Student: A leucine sits among three lysines on a helical stretch of our target, a C2H2-type domain-containing protein. What suits such a surface?

The target sequence: MFNIVGKLRCPVCAKPIQLEDKVFIDIINTVIHQKCYYQSPYYHIPKKDEGTFKKILLKYPFFIDC

The starting antibody Fv, heavy and light chains: VH: QVQLVQSGAEVKKPGASVKVSCKASGYDFTDFYMHWVRQAPGQGLEWMGEIDADTGKTNYNEKFKSRVTMTRDTSTSTVYMELSSLRSEDTAVYYCARLDYGGTLDLWGQGTTVTVSS VL: DIQMTQSPSSLSASVGDRVTITCRASQGISNFVAWYQQKPGKAPKLLIYSSSKLQTGVPSRFSGSGSGTDFTFTISSLQPEDIATYYCQQAWDPSWTFGQGTKLEIK

The two are predicted to dock like this:
């Protein structure tokens, strides 16, 4: 079970990130919606990976650490 | 039954290519990554790369990047790993393994022995 | 890449002994360590994840501990079927590095 679902928010839109949302993870491990990344004139941190949030959780388990 | 079944053993000459298949069954294939790990005789485990079963996006160990290609076929729930320009040091058992939540390889294929000899 | 250094490389013990294997990471990895058992001629099998959590179906004689850089895998009472090579694996960074392995024999 993913305790992080609904608790982690996109830094641009402030909306909760859902499992099927398309996201980037940046080089400081921030998760951000892909749409929001391209729309924000102020978000400049380079991305390092991408996918649905579900797929990101598979590769970066520290987001689901208990 | 949740399982990964790999193709059979291969004998190859130096300079050839080998393509190993890994068929998944019993789970939602596109929900996971598939990894390839090899083991030379008497040696430890060596990570070769991964493929997102849904998108086909790959990430390879730099050691193999110029010679390895991983693909998948969602209609058959099968992942393929192709290693080109084979050398004798590529003689190994090649495993596919599913990445599970928690960053661990919880499901492994039976292994495919590839022997490279003249 | 995060390097995982296992100790010892090999070990011989008697049935009923307590067996301890250690793994050291080249940087802090919190509790993101897995331990695998590989019996001769077989694929590796996941035993422990998140440093100390038992995978489903794994006997309770297997345990793990540690956080940061130093991790320990323990068999509380060695059984004949535990002859295998044991590997640690870091699960912190998507480079998926394994330790070099510890070969366990029964004397």
């Amino acid at each position: 079970m993913f305790n992080i679902v609904g608790k982690l928010r996109c830094p641009v839109c402030a909306k909760p990130i859902q499992l099927e949302d398309k996201v980037f993870i940046d080089i400081i491990n921030t998760v951000i919606h892909q749409k929001c990344y391209y729309q924000s004139p102020y978000y400049h941190i380079p991305k390092k990976d991408e996918g649905t949030f579900k797929k990101i959780l598979l590769k970066y388990p520290f987001f689901i650490d208990c | 039954q949740v399982q990964l079944v790999q193709s059979g053993a291969e004998v190859k000459k130096p300079g050839a290519s080998v393509k190993v298949s890994c068929k998944a069954s019993g789970y939602d294939f596109t929900d996971f990554y598939m990894h390839w790990v090899r083991q030379a005789p008497g040696q430890g485990l060596e990570w070769m790369g991964e493929i997102d079963a849904d998108t086909g996006k790959t990430n390879y160990n730099e050691k193999f990047k110029s010679r390895v290609t991983m693909t998948r076929d969602t209609s058959t729930s099968t992942v393929y790993m192709e290693l080109s320009s084979l050398r004798s040091e590529d003689t190994a058992v090649y495993y596919c393994a599913r990445l599970d939540y928690g960053g661990t390889l919880d499901l492994w294929g039976q292994g495919t022995t590839v022997t490279v000899s003249s | 890449d995060i390097q995982m250094t296992q100790s010892p490389s090999s070990l011989s013990a008697s049935v009923g002994d307590r067996v301890t294997i250690t793994c050291r990471a080249s940087q802090g990895i919190s509790n993101f360590v897995a331990w695998y058992q590989q019996k001769p001629g077989k694929a590796p099998k996941l035993l422990i994840y998140s440093s100390s959590k038992l995978q489903t179906g794994v006997p309770s004689r297997f345990s793990g501990s540690g956080s940061g850089t130093d991790f320990t895998f323990t068999i509380s009472s060695l059984q004949p079927e535990d002859i295998a090579t044991y590997y640690c694996q870091q699960a912190w960074d998507p480079s998926w590095t394994f330790g070099q392995g510890t070969k366990l024999e029964i004397k």

Tutor: Every structure and outcome we discuss is a computed prediction, unverified by measurement. Numbering runs sequentially along each chain. The starting antibody, our initial running best, has no reliable placement on the target.

Student: Would a design with heavy Tyr101→Leu and Gly103→Leu, plus light Asn31→Ser and Ala91→Gly, beat it?

Tutor: Probably not; it is predicted to fall short. Neither has a dependable pose, so contacts cannot say why.

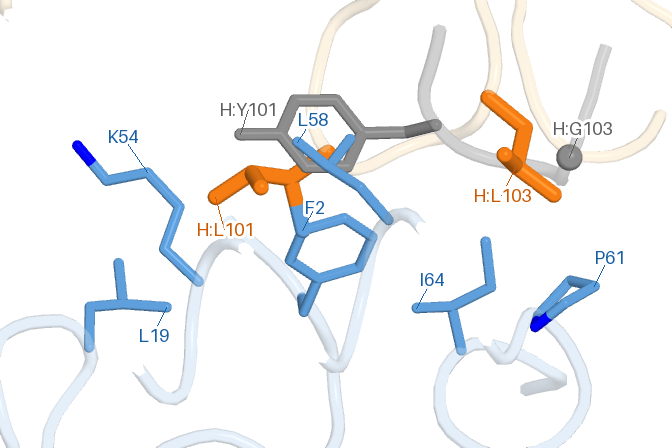
Heavy Tyr101→Leu and Gly103→Leu, with old side chains gray, new ones orange, and target residues, including Phe2, Leu58 and Pro61, blue. Each close-up shows one of several predicted models, with close polar atoms joined by dashes; the text follows the consensus of the predictions, so the two can differ.

Student: Is heavy Asp52→Pro and Tyr101→His with light Phe32→Arg an upgrade?

Tutor: No, a predicted downgrade, again without a trustworthy interface to inspect.

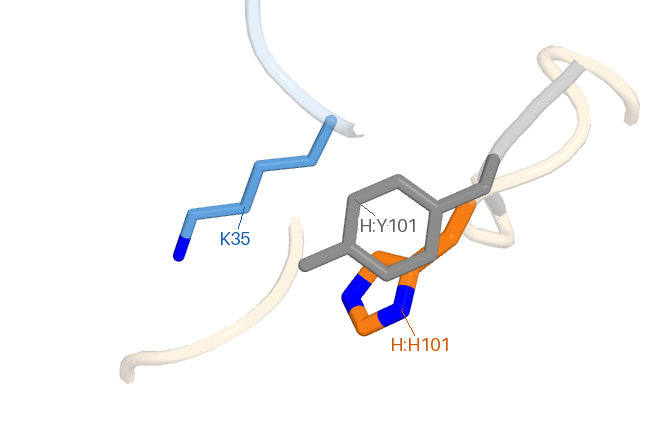
Heavy Tyr101→His near target Lys35, with the old binder laid onto the new pose.

Student: What happens to binding with heavy Tyr33→Lys and Tyr101→His?

Tutor: It is expected to weaken. The placement stays uncertain, as does the cause.

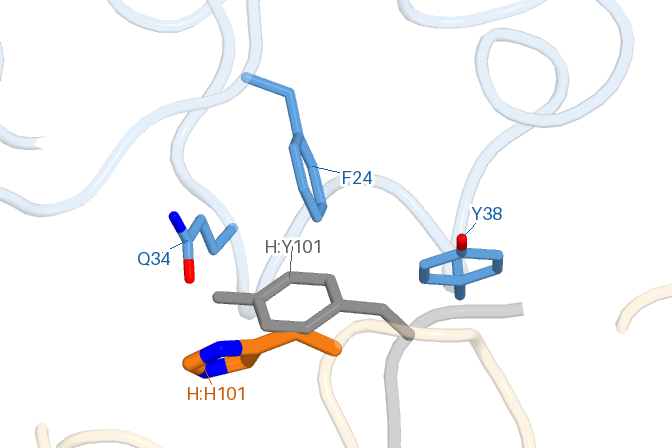
Heavy Tyr101→His near target Phe24, Gln34 and Tyr38, with the old binder laid onto the new pose.

Student: Say we engineer heavy Glu50→Asp alone. Gain, loss or no real change?

Tutor: A modelled loss. The swap shortens the side chain and keeps its charge, but no reliable pose shows whether reach matters.

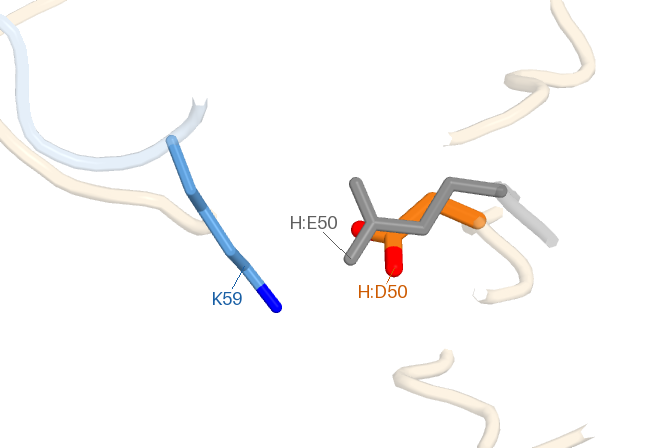
Heavy Glu50→Asp near target Lys59.

Student: Would heavy Tyr33→Phe with Asn59→Gln outdo the starting antibody?

Tutor: Most likely, the predictions say, and it becomes the running best. A credible pose emerges: heavy Phe33 rests against target Lys55, Leu58 and Lys59, while heavy Gln59 hydrogen-bonds to that last lysine. The ring plausibly suits leucine and the lysines' greasy stems, though either swap could be responsible.

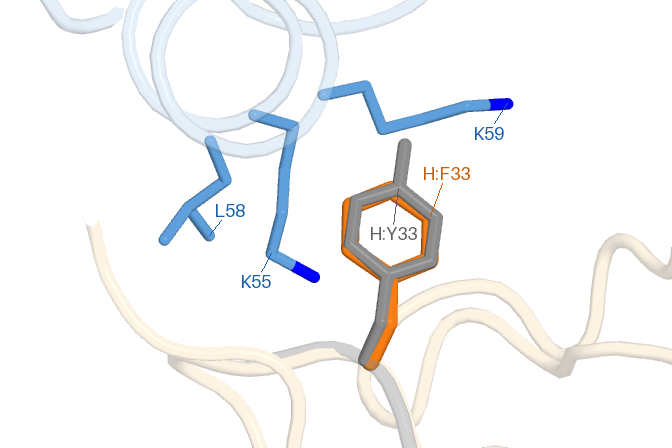
Heavy Tyr33→Phe with target Lys55, Leu58 and Lys59.

Student: Is adding heavy Phe32→Tyr, Asp100→Gly and Tyr101→Leu an upgrade?

Tutor: Yes, a computed upgrade, and all three carry forward. Heavy Tyr32 settles against target Leu58, which phenylalanine only grazed. Heavy Leu101 keeps that contact but gives up target Phe2. Heavy Gly103 gains a backbone hydrogen bond to target Leu58, perhaps because glycine at 100 frees the loop, although heavy Lys57 loses its salt bridge to target Asp49.

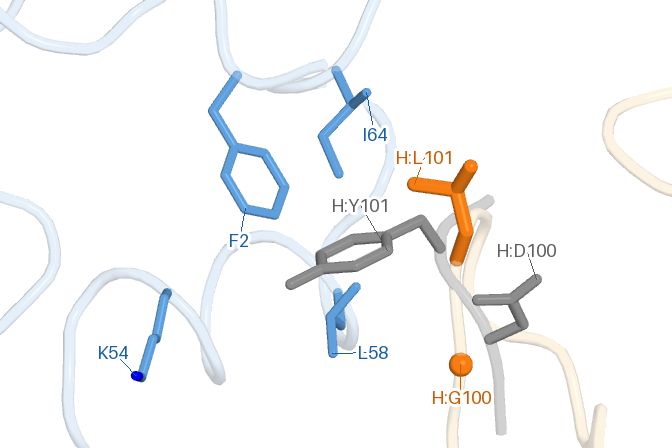
Heavy Tyr101→Leu and Asp100→Gly with target Phe2, Lys54, Leu58 and Ile64.

Student: What if we go with heavy Tyr32→Asp and Gly103→Lys?

Tutor: Predicted binding gets far weaker, and the pose becomes unreliable. Aspartate removes a ring from target Leu58, and lysine may be repelled by target Lys59, disturbing glycine's former backbone bond.

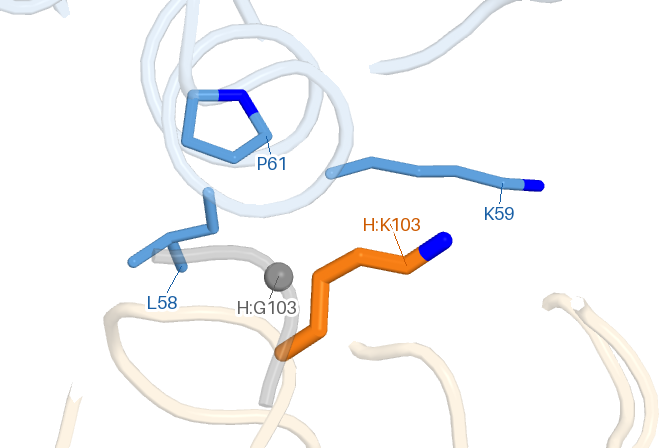
Heavy Gly103→Lys with target Leu58, Lys59 and Pro61.

Student: Say we introduce heavy Ala53→Pro. Gain, loss or neither?

Tutor: A predicted gain, giving a new running best. Neither residue touches the target consistently, so contacts don't explain it. Proline may stiffen its loop in a useful shape.

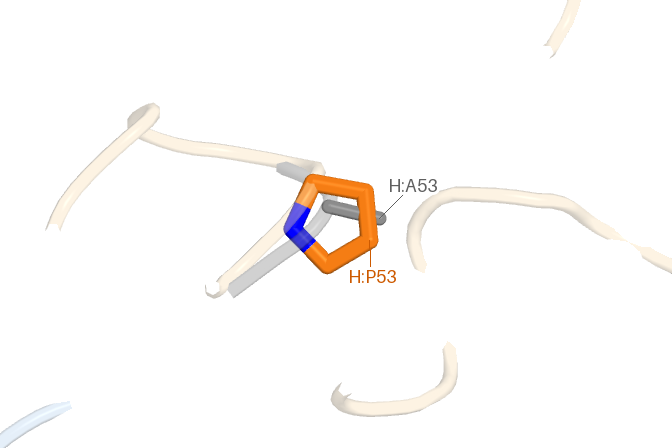
Heavy Ala53→Pro, with no target residue close enough to draw.

Student: Would heavy Glu50→Phe, Lys57→Ser, Gly100→Leu and Gly102→Tyr beat that?

Tutor: Probably not; the design is expected to fall far short. Heavy Tyr102 reaches target Ile64 and Asp65, but heavy Phe50 merely leans on target Lys59 where glutamate formed a salt bridge, and heavy Ser57 loses touch with target Glu50. The missing charge pair may outweigh the added packing.

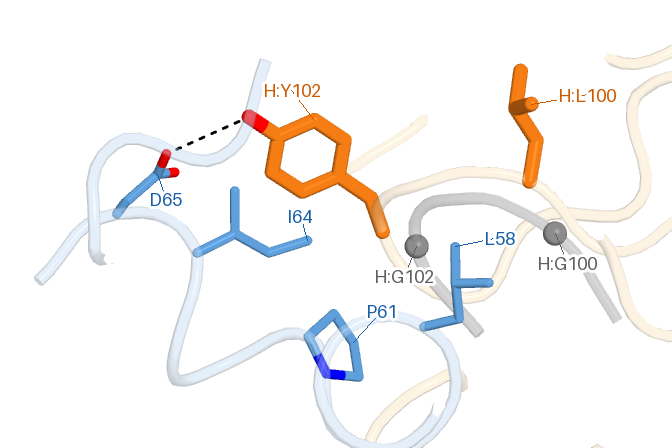
Heavy Gly102→Tyr and Gly100→Leu with target Leu58, Pro61, Ile64 and Asp65.

Student: Is heavy Leu101→Asp and Gly102→Tyr with light Phe32→Thr a step up?

Tutor: No, a modelled step down. Heavy Tyr102 meets target Ile64, but heavy Asp101 sets a charge against greasy target Leu58. Light Thr32 only brushes target Pro61, where phenylalanine covered both Pro61 and Phe62. Either change could be costly.

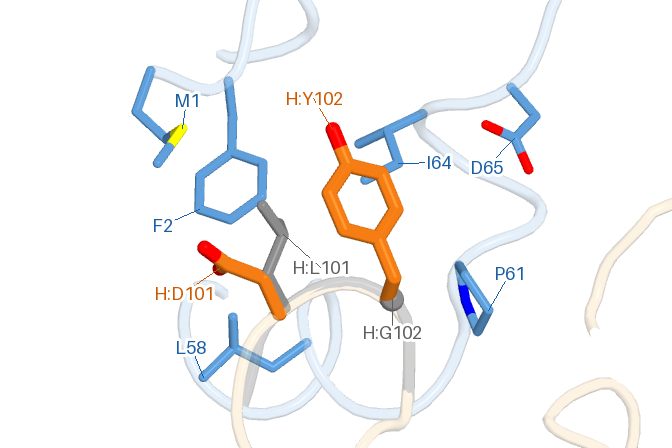
Heavy Gly102→Tyr and Leu101→Asp with target residues including Leu58, Pro61 and Ile64.

Student: How does binding respond to light Phe32→Tyr and Lys53→Arg?

Tutor: It is predicted to stay roughly unchanged, so the running best stands. Light Tyr32 keeps the ring against target Pro61 and Phe62 and adds a hydrogen bond to target Asp65. Light position 53 makes no lasting contact either way.

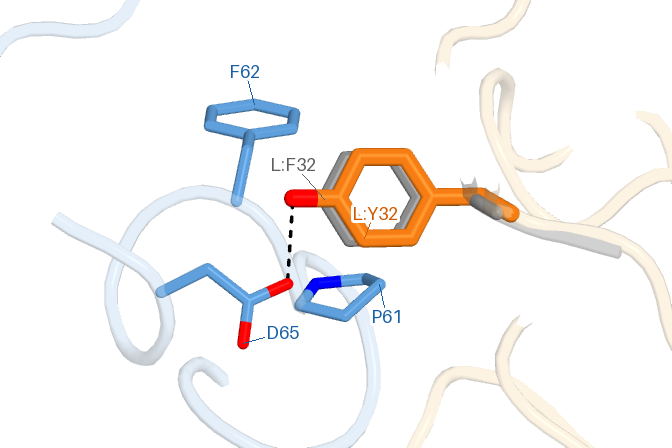
Light Phe32→Tyr with target Pro61, Phe62 and Asp65.

Student: Suppose we build heavy Asp31→Glu, Gly100→Tyr, Leu101→Val and Gly103→Gln. Gain, loss or no change?

Tutor: A large computed loss. Heavy Glu31 retains the salt bridge to target Lys54, and heavy Gln103 bonds to target Leu58's backbone. But heavy Val101 trades that leucine for target Met1, and the light chain loses packing against target Phe62 and Lys59. The reshaped loop may seat less well.

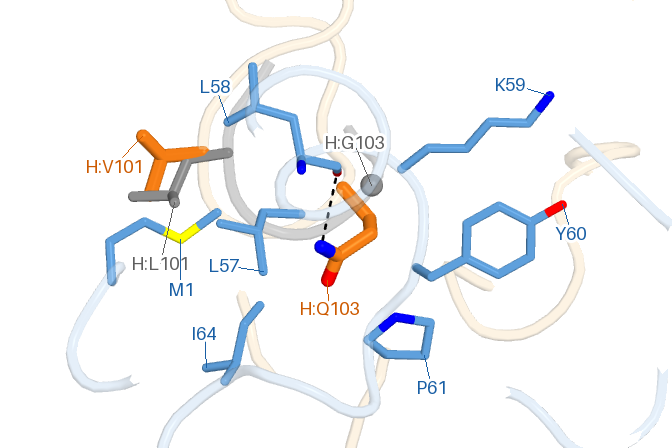
Heavy Gly103→Gln and Leu101→Val with target residues including Met1, Leu58, Lys59 and Pro61.

Student: Assuming heavy Asp52→Met with Gly102→Leu were built, would it beat the running best?

Tutor: Probably not; it is predicted to fall far behind, with no dependable pose. Methionine cannot replace aspartate's salt bridge to target Lys55, and leucine may fit poorly where glycine skimmed target Leu58 and Pro61.

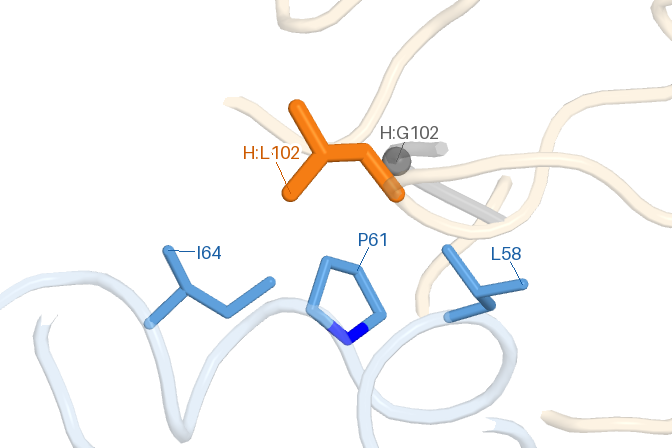
Heavy Gly102→Leu laid onto the earlier pose, with target Leu58, Pro61 and Ile64.

Student: Is light Phe32→Tyr alone an upgrade?

Tutor: No, more of a sidegrade in the model, and it isn't kept. The ring contacts persist and the bond to target Asp65 appears again, perhaps worth little because it replaces bonds to water.

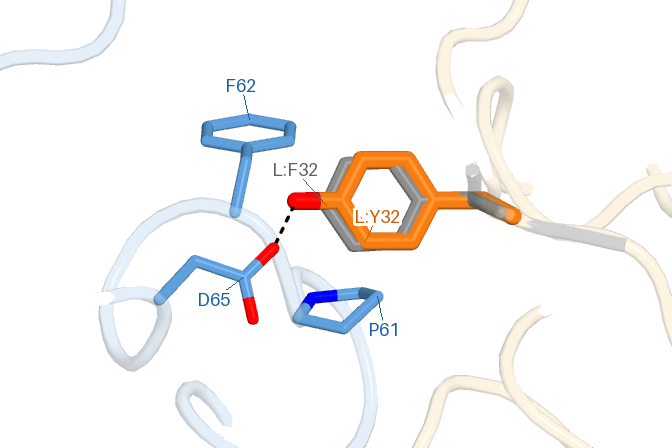
Light Phe32→Tyr beside target Pro61, Phe62 and Asp65.

Student: What happens with heavy Glu50→Trp and Gly103→Tyr?

Tutor: Modelled binding gets much weaker, and the placement turns uncertain. Tryptophan removes the acidic partner of target Lys59, and two large rings may crowd the area where glycine bonded to target Leu58.

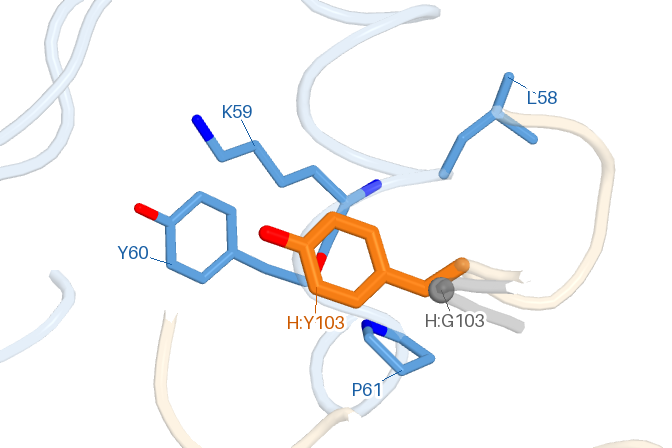
Heavy Gly103→Tyr laid onto the earlier pose, with target Leu58, Lys59, Tyr60 and Pro61.

Student: Say we combine heavy Gly103→Leu with light Phe32→Tyr, Lys53→Arg and Trp96→Tyr. Gain, loss or neither?

Tutor: A predicted gain, and all four carry forward. Heavy Leu103 keeps the backbone bond to target Leu58 and adds packing against target Lys59 and Pro61, while light Tyr96 gives up tryptophan's contact with that lysine. Light Arg53 now forms a salt bridge with target Asp65, and heavy Leu101 gains target Phe2 and Ile64. The smaller ring may make room for leucine, but no design isolates that pairing.

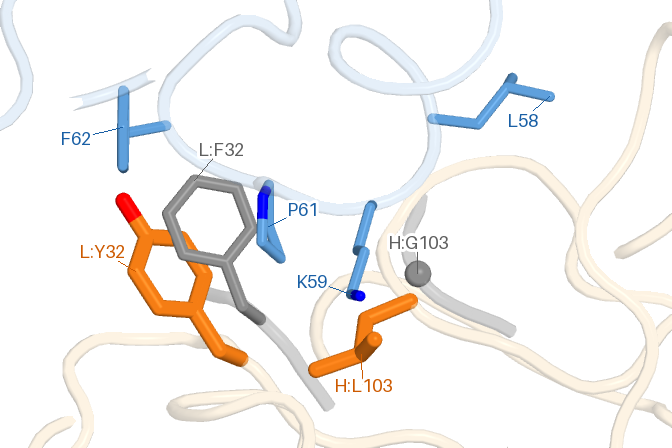
Heavy Gly103→Leu and light Phe32→Tyr with target Leu58, Lys59, Pro61 and Phe62.

Student: Which design is best overall?

Tutor: That one, predicted to bind far better than the start, with a confidently modelled interface: VH: QVQLVQSGAEVKKPGASVKVSCKASGYDFTDYFMHWVRQAPGQGLEWMGEIDPDTGKTQYNEKFKSRVTMTRDTSTSTVYMELSSLRSEDTAVYYCARLGLGLTLDLWGQGTTVTVSS VL: DIQMTQSPSSLSASVGDRVTITCRASQGISNYVAWYQQKPGKAPKLLIYSSSRLQTGVPSRFSGSGSGTDFTFTISSLQPEDIATYYCQQAWDPSYTFGQGTKLEIK

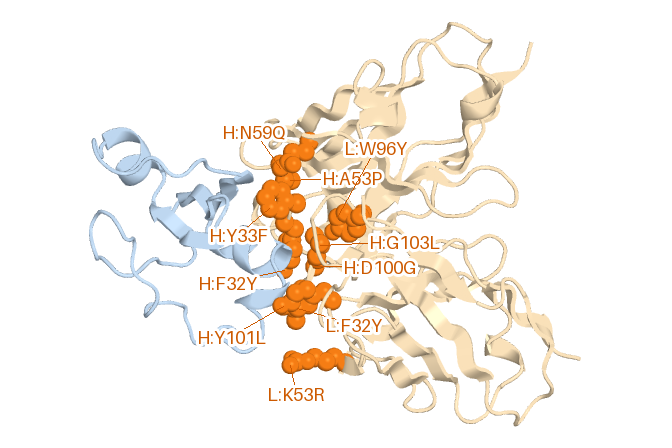
The whole final complex, target pale blue and binder pale orange, with side chains that differ from the start as orange spheres.

Student: So what does this target want?

Tutor: The predictions favor surrounding target Leu58 with aromatic or greasy side chains, here heavy Tyr32, Leu99 and Leu101, and holding its backbone through heavy positions 102 and 103. They favor an acid for each nearby lysine: heavy Asp31, Asp52 and Glu50 pair with target Lys54, Lys55 and Lys59 respectively. A ring at heavy 33 lies against the latter two, another at light 32 covers target Pro61 and Phe62, and light Arg53 meets target Asp65. Heavy Pro53 helps without steady contact.

Most swaps come in groups, so the warnings are tentative: avoid replacing those acids with greasy residues, putting charges at heavy 32, 101 or 103, enlarging the glycines at heavy 100 and 102, or removing the ring at light 32.